Our target is a histidine kinase from Enterobacteriaceae, possibly just one domain of it.

Here is the target's sequence: MSIQEVDQSSPLSFGYGHDDAGQNVISEITQDLLSRKTAVNNKDIILELIMRLEIEKDVVKLDIYRSALEMVVLNTPDDI

And here is our starting binder: SPITEREIESLEPSLSPITRSFRQQALAVDAESEKTGDPAKEMRKIKRIARRLLRSLDAFMATMRALLEADAAAQNQ

Backbone model:
Amino acid sequence: MSIQEVDQSSPLSFGYGHDDAGQNVISEITQDLLSRKTAVNNKDIILELIMRLEIEKDVVKLDIYRSALEMVVLNTPDDI
Amino acid sequence: SPITEREIESLEPSLSPITRSFRQQALAVDAESEKTGDPAKEMRKIKRIARRLLRSLDAFMATMRALLEADAAAQNQ
Repeated sequence: MSIQEVDQSSPLSFGYGHDDAGQNVISEITQDLLSRKTAVNNKDIILELIMRLEIEKDVVKLDIYRSALEMVVLNTPDDI
Repeated sequence: SPITEREIESLEPSLSPITRSFRQQALAVDAESEKTGDPAKEMRKIKRIARRLLRSLDAFMATMRALLEADAAAQNQ
């Protein structure tokens, strides 16, 4: 089942749009924070995403912010 | 600011108290890090707060995502 679906002819056919949107948001937030700070770390990005999630009412944007927050949390080590 | 908190509660009362609570917790952890200087402990607390928020959002968003996907599929097909 899973092997047959992976080999369906094209490596870049469909299903890759959501990662792009989340990365675009992280880049936008990073750029915005860098305009006000000399350095930006993952804590800053996490805090900004939590703030945007609180005030955003557009369900599509909420889903994008949620995905971006999940990506940053997964990519942030606990023990540094 | 009182206007930000009141606007959120009036527009989405079922979600607003939860998201405000997570924001307040994250700000408290950020302030605590200035006192302790332990960035690993701060990051663990921030990630715990973020994971709890993600779980709350996942339940809410599952319904909204299904509605949006059904509408988009009908338009694209």

All the structures and binding effects I describe are computed, not measured.

We begin with p.Glu42Gln/p.Asp58Leu, both in the binder's second helix. This variant should bind about as well as the starting design, which stays in place. The two acids form salt bridges with target Lys43 and Arg66, respectively, and their neutral replacements still rest against those partners. Apparently, contact without the charge serves about equally well here.

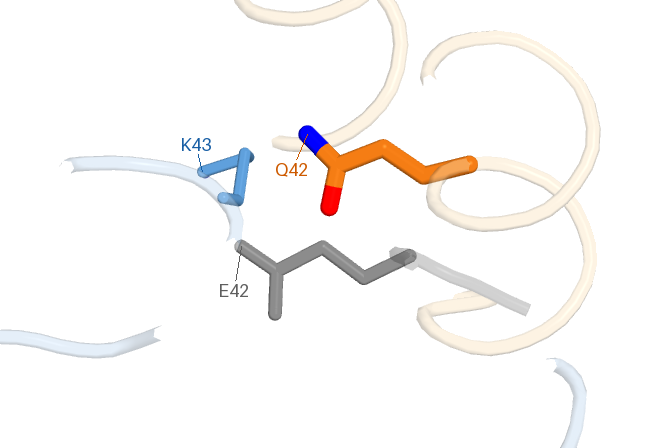
Here is p.Glu42Gln beside target Lys43, with the old side chain in gray, the new one in orange and the target in blue. The close-ups each come from a single predicted structure, whose polar contacts are dashed; a bond that most other predictions lack is treated as absent in the text.

Next comes p.Met64Val, further along that helix. On this prediction, the mutation would make binding much stronger, so we carry it forward. Either side chain only grazes target Val59. Elsewhere, binder Glu12 gains contact with target Lys57 and binder Phe60 with target Val59, while binder Met61 leaves target Leu62. Perhaps the smaller residue lets its neighbors settle differently, but its own contacts don't explain so large a gain.

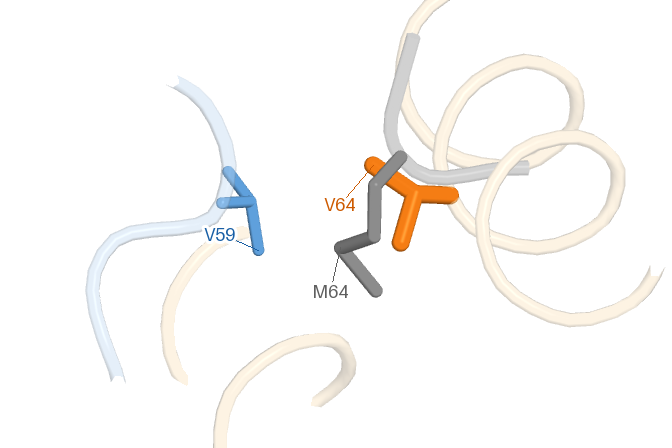
This is p.Met64Val, with target Val59.

Now take p.Leu53Met, in the middle of the second helix. The computed result is weaker binding than for the best design so far. Leucine sits against target Ile50, and methionine reaches target Leu53 as well. However, binder Thr19 loses its own contact with that leucine, and binder Ser16 loses its hydrogen bond to the backbone of target Glu54. The longer chain may be nudging the first helix aside.

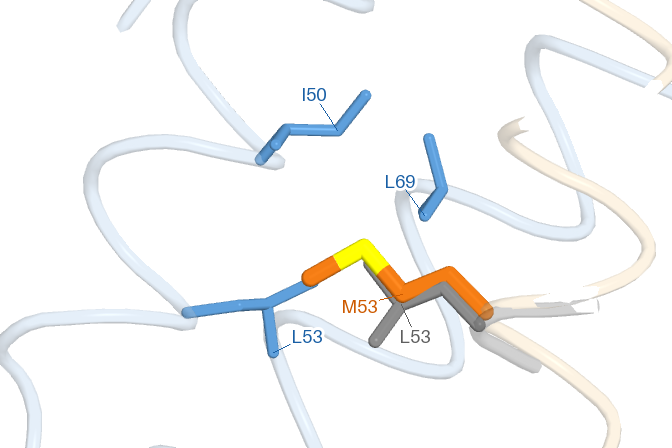
We see p.Leu53Met among target Ile50, Leu53 and Leu69.

Over in the first helix, we have p.Ala26Met. This variant should bind less tightly than the best design so far. Alanine hardly reaches target Leu47 and Ile50, whereas methionine presses against both. But binder Glu12 and Phe60 lose their contacts with target Lys57 and Val59, suggesting that bulk here shifts the binder at a cost elsewhere.

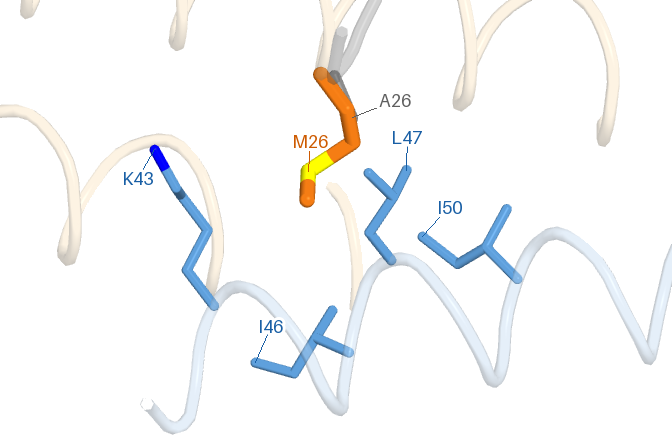
Target Lys43, Ile46, Leu47 and Ile50 appear with p.Ala26Met.

What about p.Thr19Phe/p.Met43Leu, one in each helix? The pair is predicted to make binding weaker. Phenylalanine keeps threonine's partners, target Leu53 and Glu54, but the hydrogen bond from binder Ser16 disappears. Leucine keeps methionine's contacts with target Lys43 and Thr76, yet both it and binder Arg44 lose touch with target Asp78. Either mutation could be responsible.

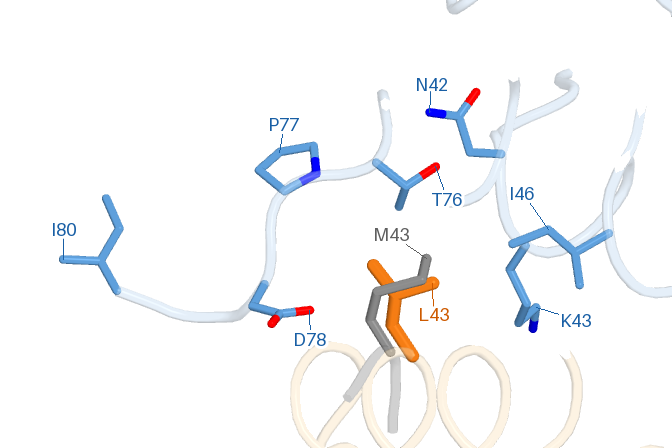
This view shows p.Met43Leu with target residues including Lys43, Thr76 and Asp78.

Consider p.Ala50Met/p.Leu53Ile, a turn apart in the second helix. Here the computation gives much weaker binding. Alanine only skims target Ile46, Leu69 and Val73, while methionine engages all three plus Ile50. Isoleucine, like leucine, touches target Ile50. Meanwhile, target Glu54 loses both its hydrogen bond from binder Ser16 and its salt bridge with binder Arg20, which may outweigh the added hydrophobic contact.

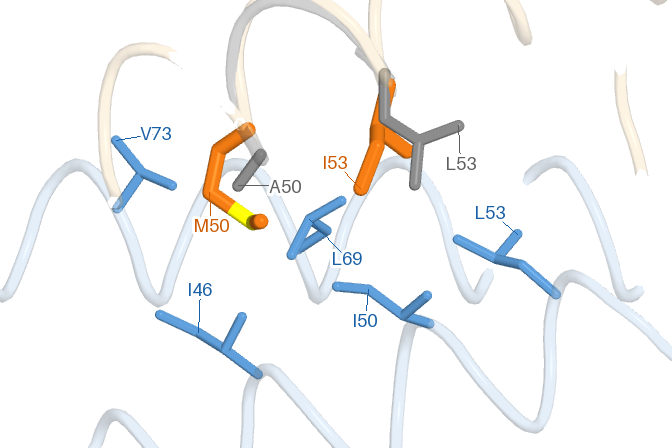
Here is p.Ala50Met/p.Leu53Ile with target Ile46, Ile50, Leu53, Leu69 and Val73.

Now we take p.Ala50Met alone. It should bind about as well as the best design so far, so alanine stays. Methionine reaches the same hydrophobic patch, and this time the bonds to target Glu54 survive, although binder Ile46 and Leu54 each lose a contact. That points to isoleucine at position 53, alone or combined with this methionine, as the previous design's problem. Its branch close to the backbone may fit poorly.

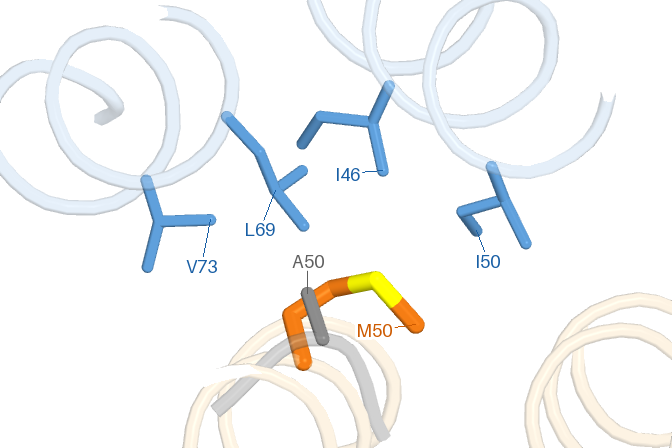
We see p.Ala50Met alongside target Ile46, Ile50, Leu69 and Val73.

Staying in the second helix, we come to p.Asp58Ser. On this prediction, binding would be essentially no different, and we keep aspartate. The salt bridge to target Arg66 goes, and the short serine scarcely reaches that residue. As in our first design, this bridge seems dispensable, perhaps because water competes well for both charges.

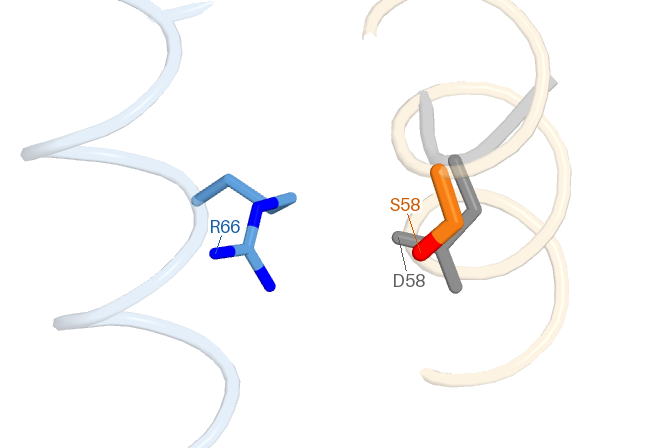
This is p.Asp58Ser, with target Arg66.

One turn back is p.Leu54Phe. For this mutation, computed binding is much weaker. Leucine lies against target Arg66, Leu69 and Glu70, and the ring trades Arg66 for Val73. Binder Ser16 also loses its hydrogen bond, and binder Asp30 no longer nestles against target Lys43. A plausible reading is that the rigid ring is too bulky to fit without disturbing the first helix.

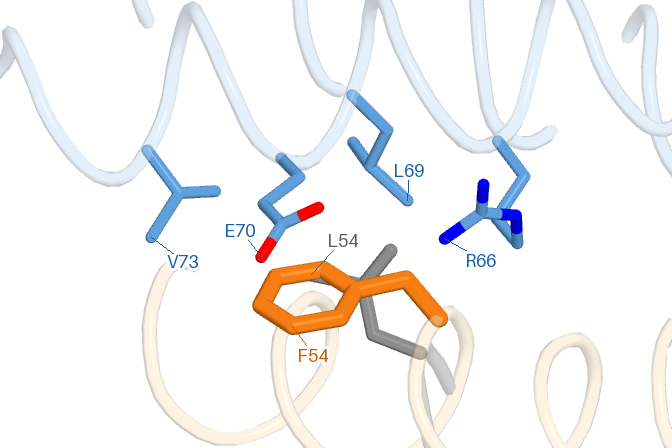
Target Arg66, Leu69, Glu70 and Val73 accompany p.Leu54Phe.

Next is p.Met61Trp, also in the second helix. This variant should hold the target less tightly than the best design so far. Methionine contacts target Asp63, whereas tryptophan lies against target Val59 and Leu62. Those are reasonable partners for an aromatic ring, but binder Phe60 loses its contact with that valine, so tryptophan may be displacing a useful neighbor.

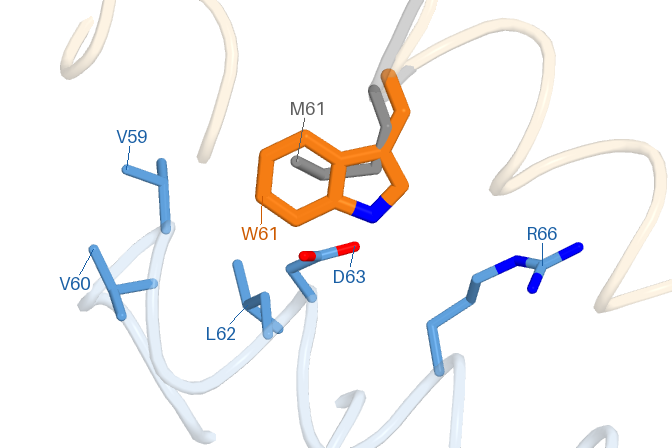
Here is p.Met61Trp with target residues including Val59, Leu62 and Asp63.

Near the start of that helix, we have p.Ala40Met/p.Met43Ile. The prediction leaves binding about the same, and neither mutation is kept. Position 40 switches from target Asp79 to Asp78. At position 43, methionine's contacts with target Lys43, Thr76 and Asp78 give way to a light brush along the target's loop, while binder Arg44 gains a hydrogen bond to the backbone of target Asp78. Gains and losses may cancel.

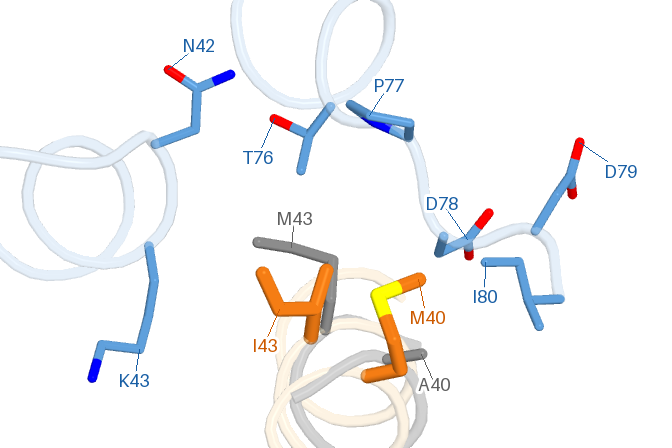
We see p.Ala40Met/p.Met43Ile with target residues including Lys43, Thr76, Asp78 and Asp79.

Close by is p.Pro39Lys. Computed binding is essentially unaltered, so proline stays. Proline makes only glancing contact with target Ile80, and lysine puts a positive charge near target Lys43. You might expect repulsion, but two flexible side chains can probably keep their charges apart.

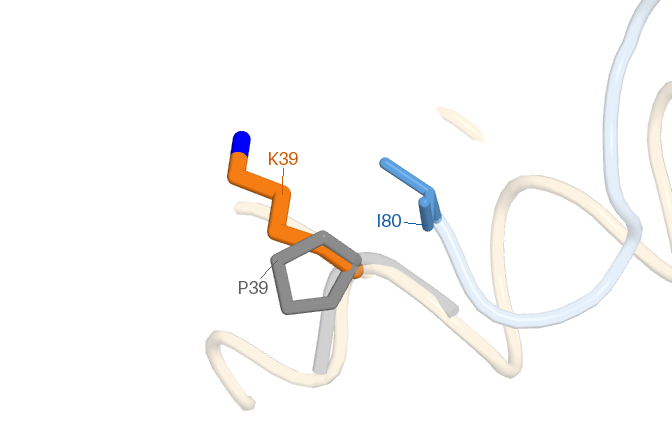
This is p.Pro39Lys, with target Ile80.

Back in the first helix, take p.Asp30Ile. This variant should bind more tightly than the best design so far, and we carry it forward. Aspartate forms a salt bridge with target Lys43. Isoleucine gives that up, but still touches the lysine and adds target Leu47. Binder Ile46 and Leu53 also pick up target Lys43 and Leu69, respectively, though binder Arg23 leaves target Met51. Remember that lysine has a long hydrocarbon stem. Together with the nearby leucine, it seems to offer a surface better suited to a hydrophobic partner.

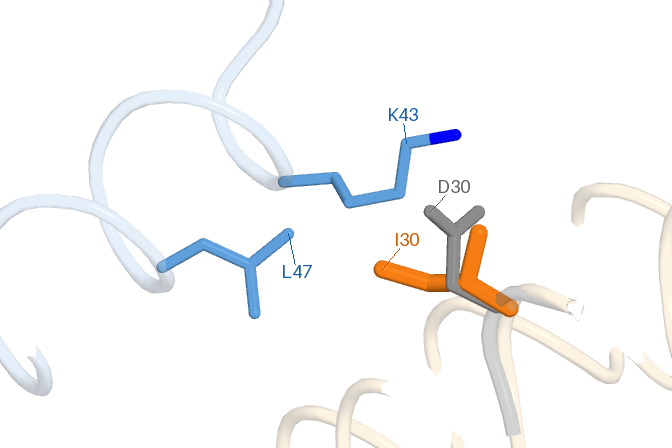
Here is p.Asp30Ile with target Lys43 and Leu47, the old binder overlaid on the new pose.

In the same helix comes p.Arg20Ala. On this prediction, the mutation would weaken binding. Arginine lies along target Glu54 and pairs with its charge, while alanine can hardly reach it. The hydrogen bond from binder Ser16 goes too, as does the contact between binder Ile8 and target Val59. This arginine appears to help hold a whole stretch of helix in place.

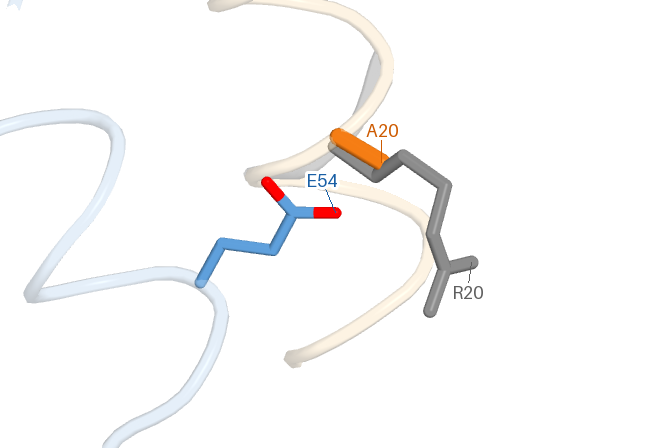
Target Glu54 appears beside p.Arg20Ala.

Now consider p.Glu12Ile/p.Arg52Lys, in the first and second helices. The computation gives tighter binding, and both mutations go forward. Isoleucine, like glutamate, leans on Lys57 in a target loop, and binder Thr19 gains contact with target Ile50. Neither residue at position 52 touches the target consistently. I suspect isoleucine suits the stem of the target's lysine, but no design separates the two mutations.

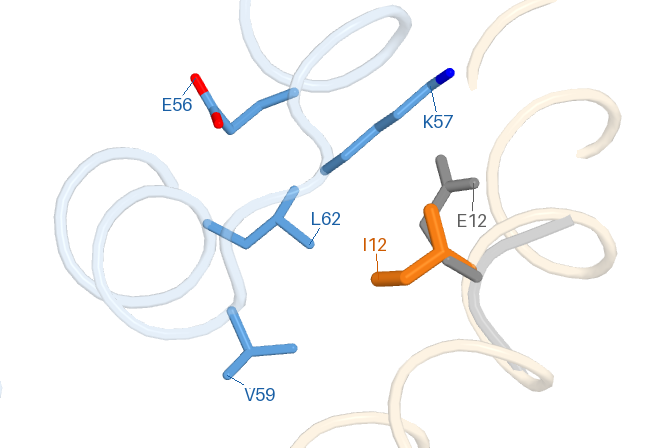
We see p.Glu12Ile with target Glu56, Lys57, Val59 and Leu62.

What about p.Arg23His, in the first helix? It should bind about as well as the best design so far, so arginine remains. Histidine keeps the contact with target Ile50, adds target Met51, and replaces the salt bridge to target Glu54 with a hydrogen bond. Binder Leu53 loses target Leu69. It looks like an even trade that preserves a polar partner for the glutamate.

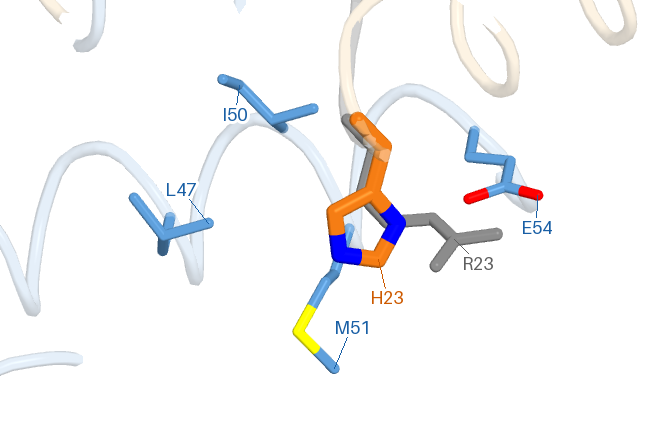
This is p.Arg23His among target Leu47, Ile50, Met51 and Glu54.

We return to the second helix for p.Met61Leu. Predicted binding is about the same, and methionine stays. Both residues touch target Asp63, and leucine adds target Arg66. Being close to methionine in size, leucine probably fits without the rearrangement we saw with tryptophan.

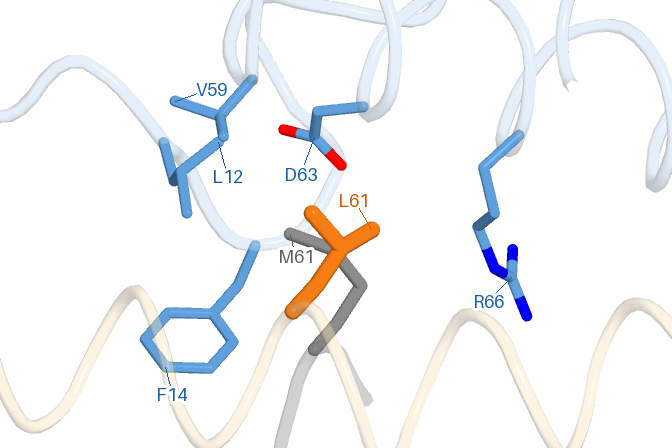
Here is p.Met61Leu with target residues including Val59, Asp63 and Arg66.

Two turns back is p.Leu54Ile. Binding is computed to be essentially unchanged, so we keep leucine. Isoleucine retains target Leu69 and Glu70 but lets go of Arg66. Binder Ala50 and Met61 gain contacts with target Leu69 and Leu62, while binder Ile8 leaves target Val59. Compared with phenylalanine, this suggests that size matters more here than branching.

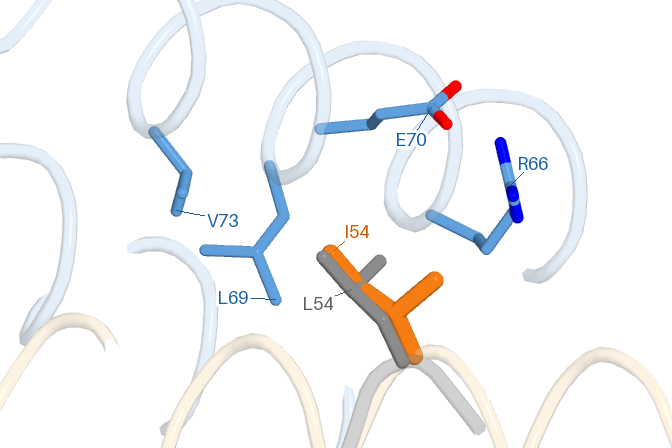
Target Arg66, Leu69, Glu70 and Val73 appear with p.Leu54Ile.

The best design overall therefore carries p.Glu12Ile/p.Asp30Ile/p.Arg52Lys/p.Met64Val. It is predicted to bind much more tightly than the start, and its interface is modelled with confidence.

Here is its sequence: SPITEREIESLIPSLSPITRSFRQQALAVIAESEKTGDPAKEMRKIKRIARKLLRSLDAFMATVRALLEADAAAQNQ

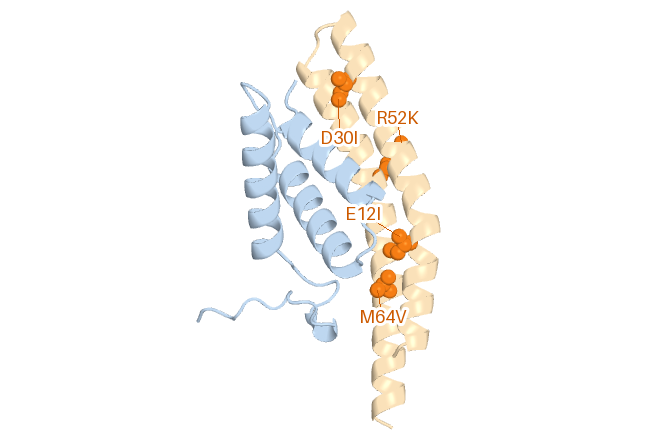
This is the whole final complex, with the target in pale blue, the binder in pale orange and the side chains that differ from the start as orange spheres.

So what does this target want from a binder? The predictions favor a core of medium-sized aliphatic side chains, with binder Ile46, Leu53, Leu54 and Leu57 covering target Ile46, Ile50, Leu53 and Leu69. Around that core, they favor isoleucine at binder position 30, against target Lys43 and Leu47, and a compact valine at 64. Isoleucine at 12 is favored too, though we have seen it only alongside lysine at 52.

They also favor polar partners for target Glu54: binder Ser16 for its backbone, Arg20 for its charge, and arginine or histidine at 23. Binder Lys47 bonds to the target's loop at Thr76 and Asp78, but its importance is untested. The salt bridges from binder positions 42 and 58 appear replaceable.

As for what to avoid, the predictions go against large aromatic rings at binder positions 54 and 61, methionine at 26 or 53, alanine at 20, and probably isoleucine at 53. Phenylalanine at 19 paired with leucine at 43 also fares poorly. Several of these add contacts locally while losing them elsewhere, so the predictions favor extra hydrophobic contact only where the rest of the interface, especially the bonds to target Glu54, can stay in place.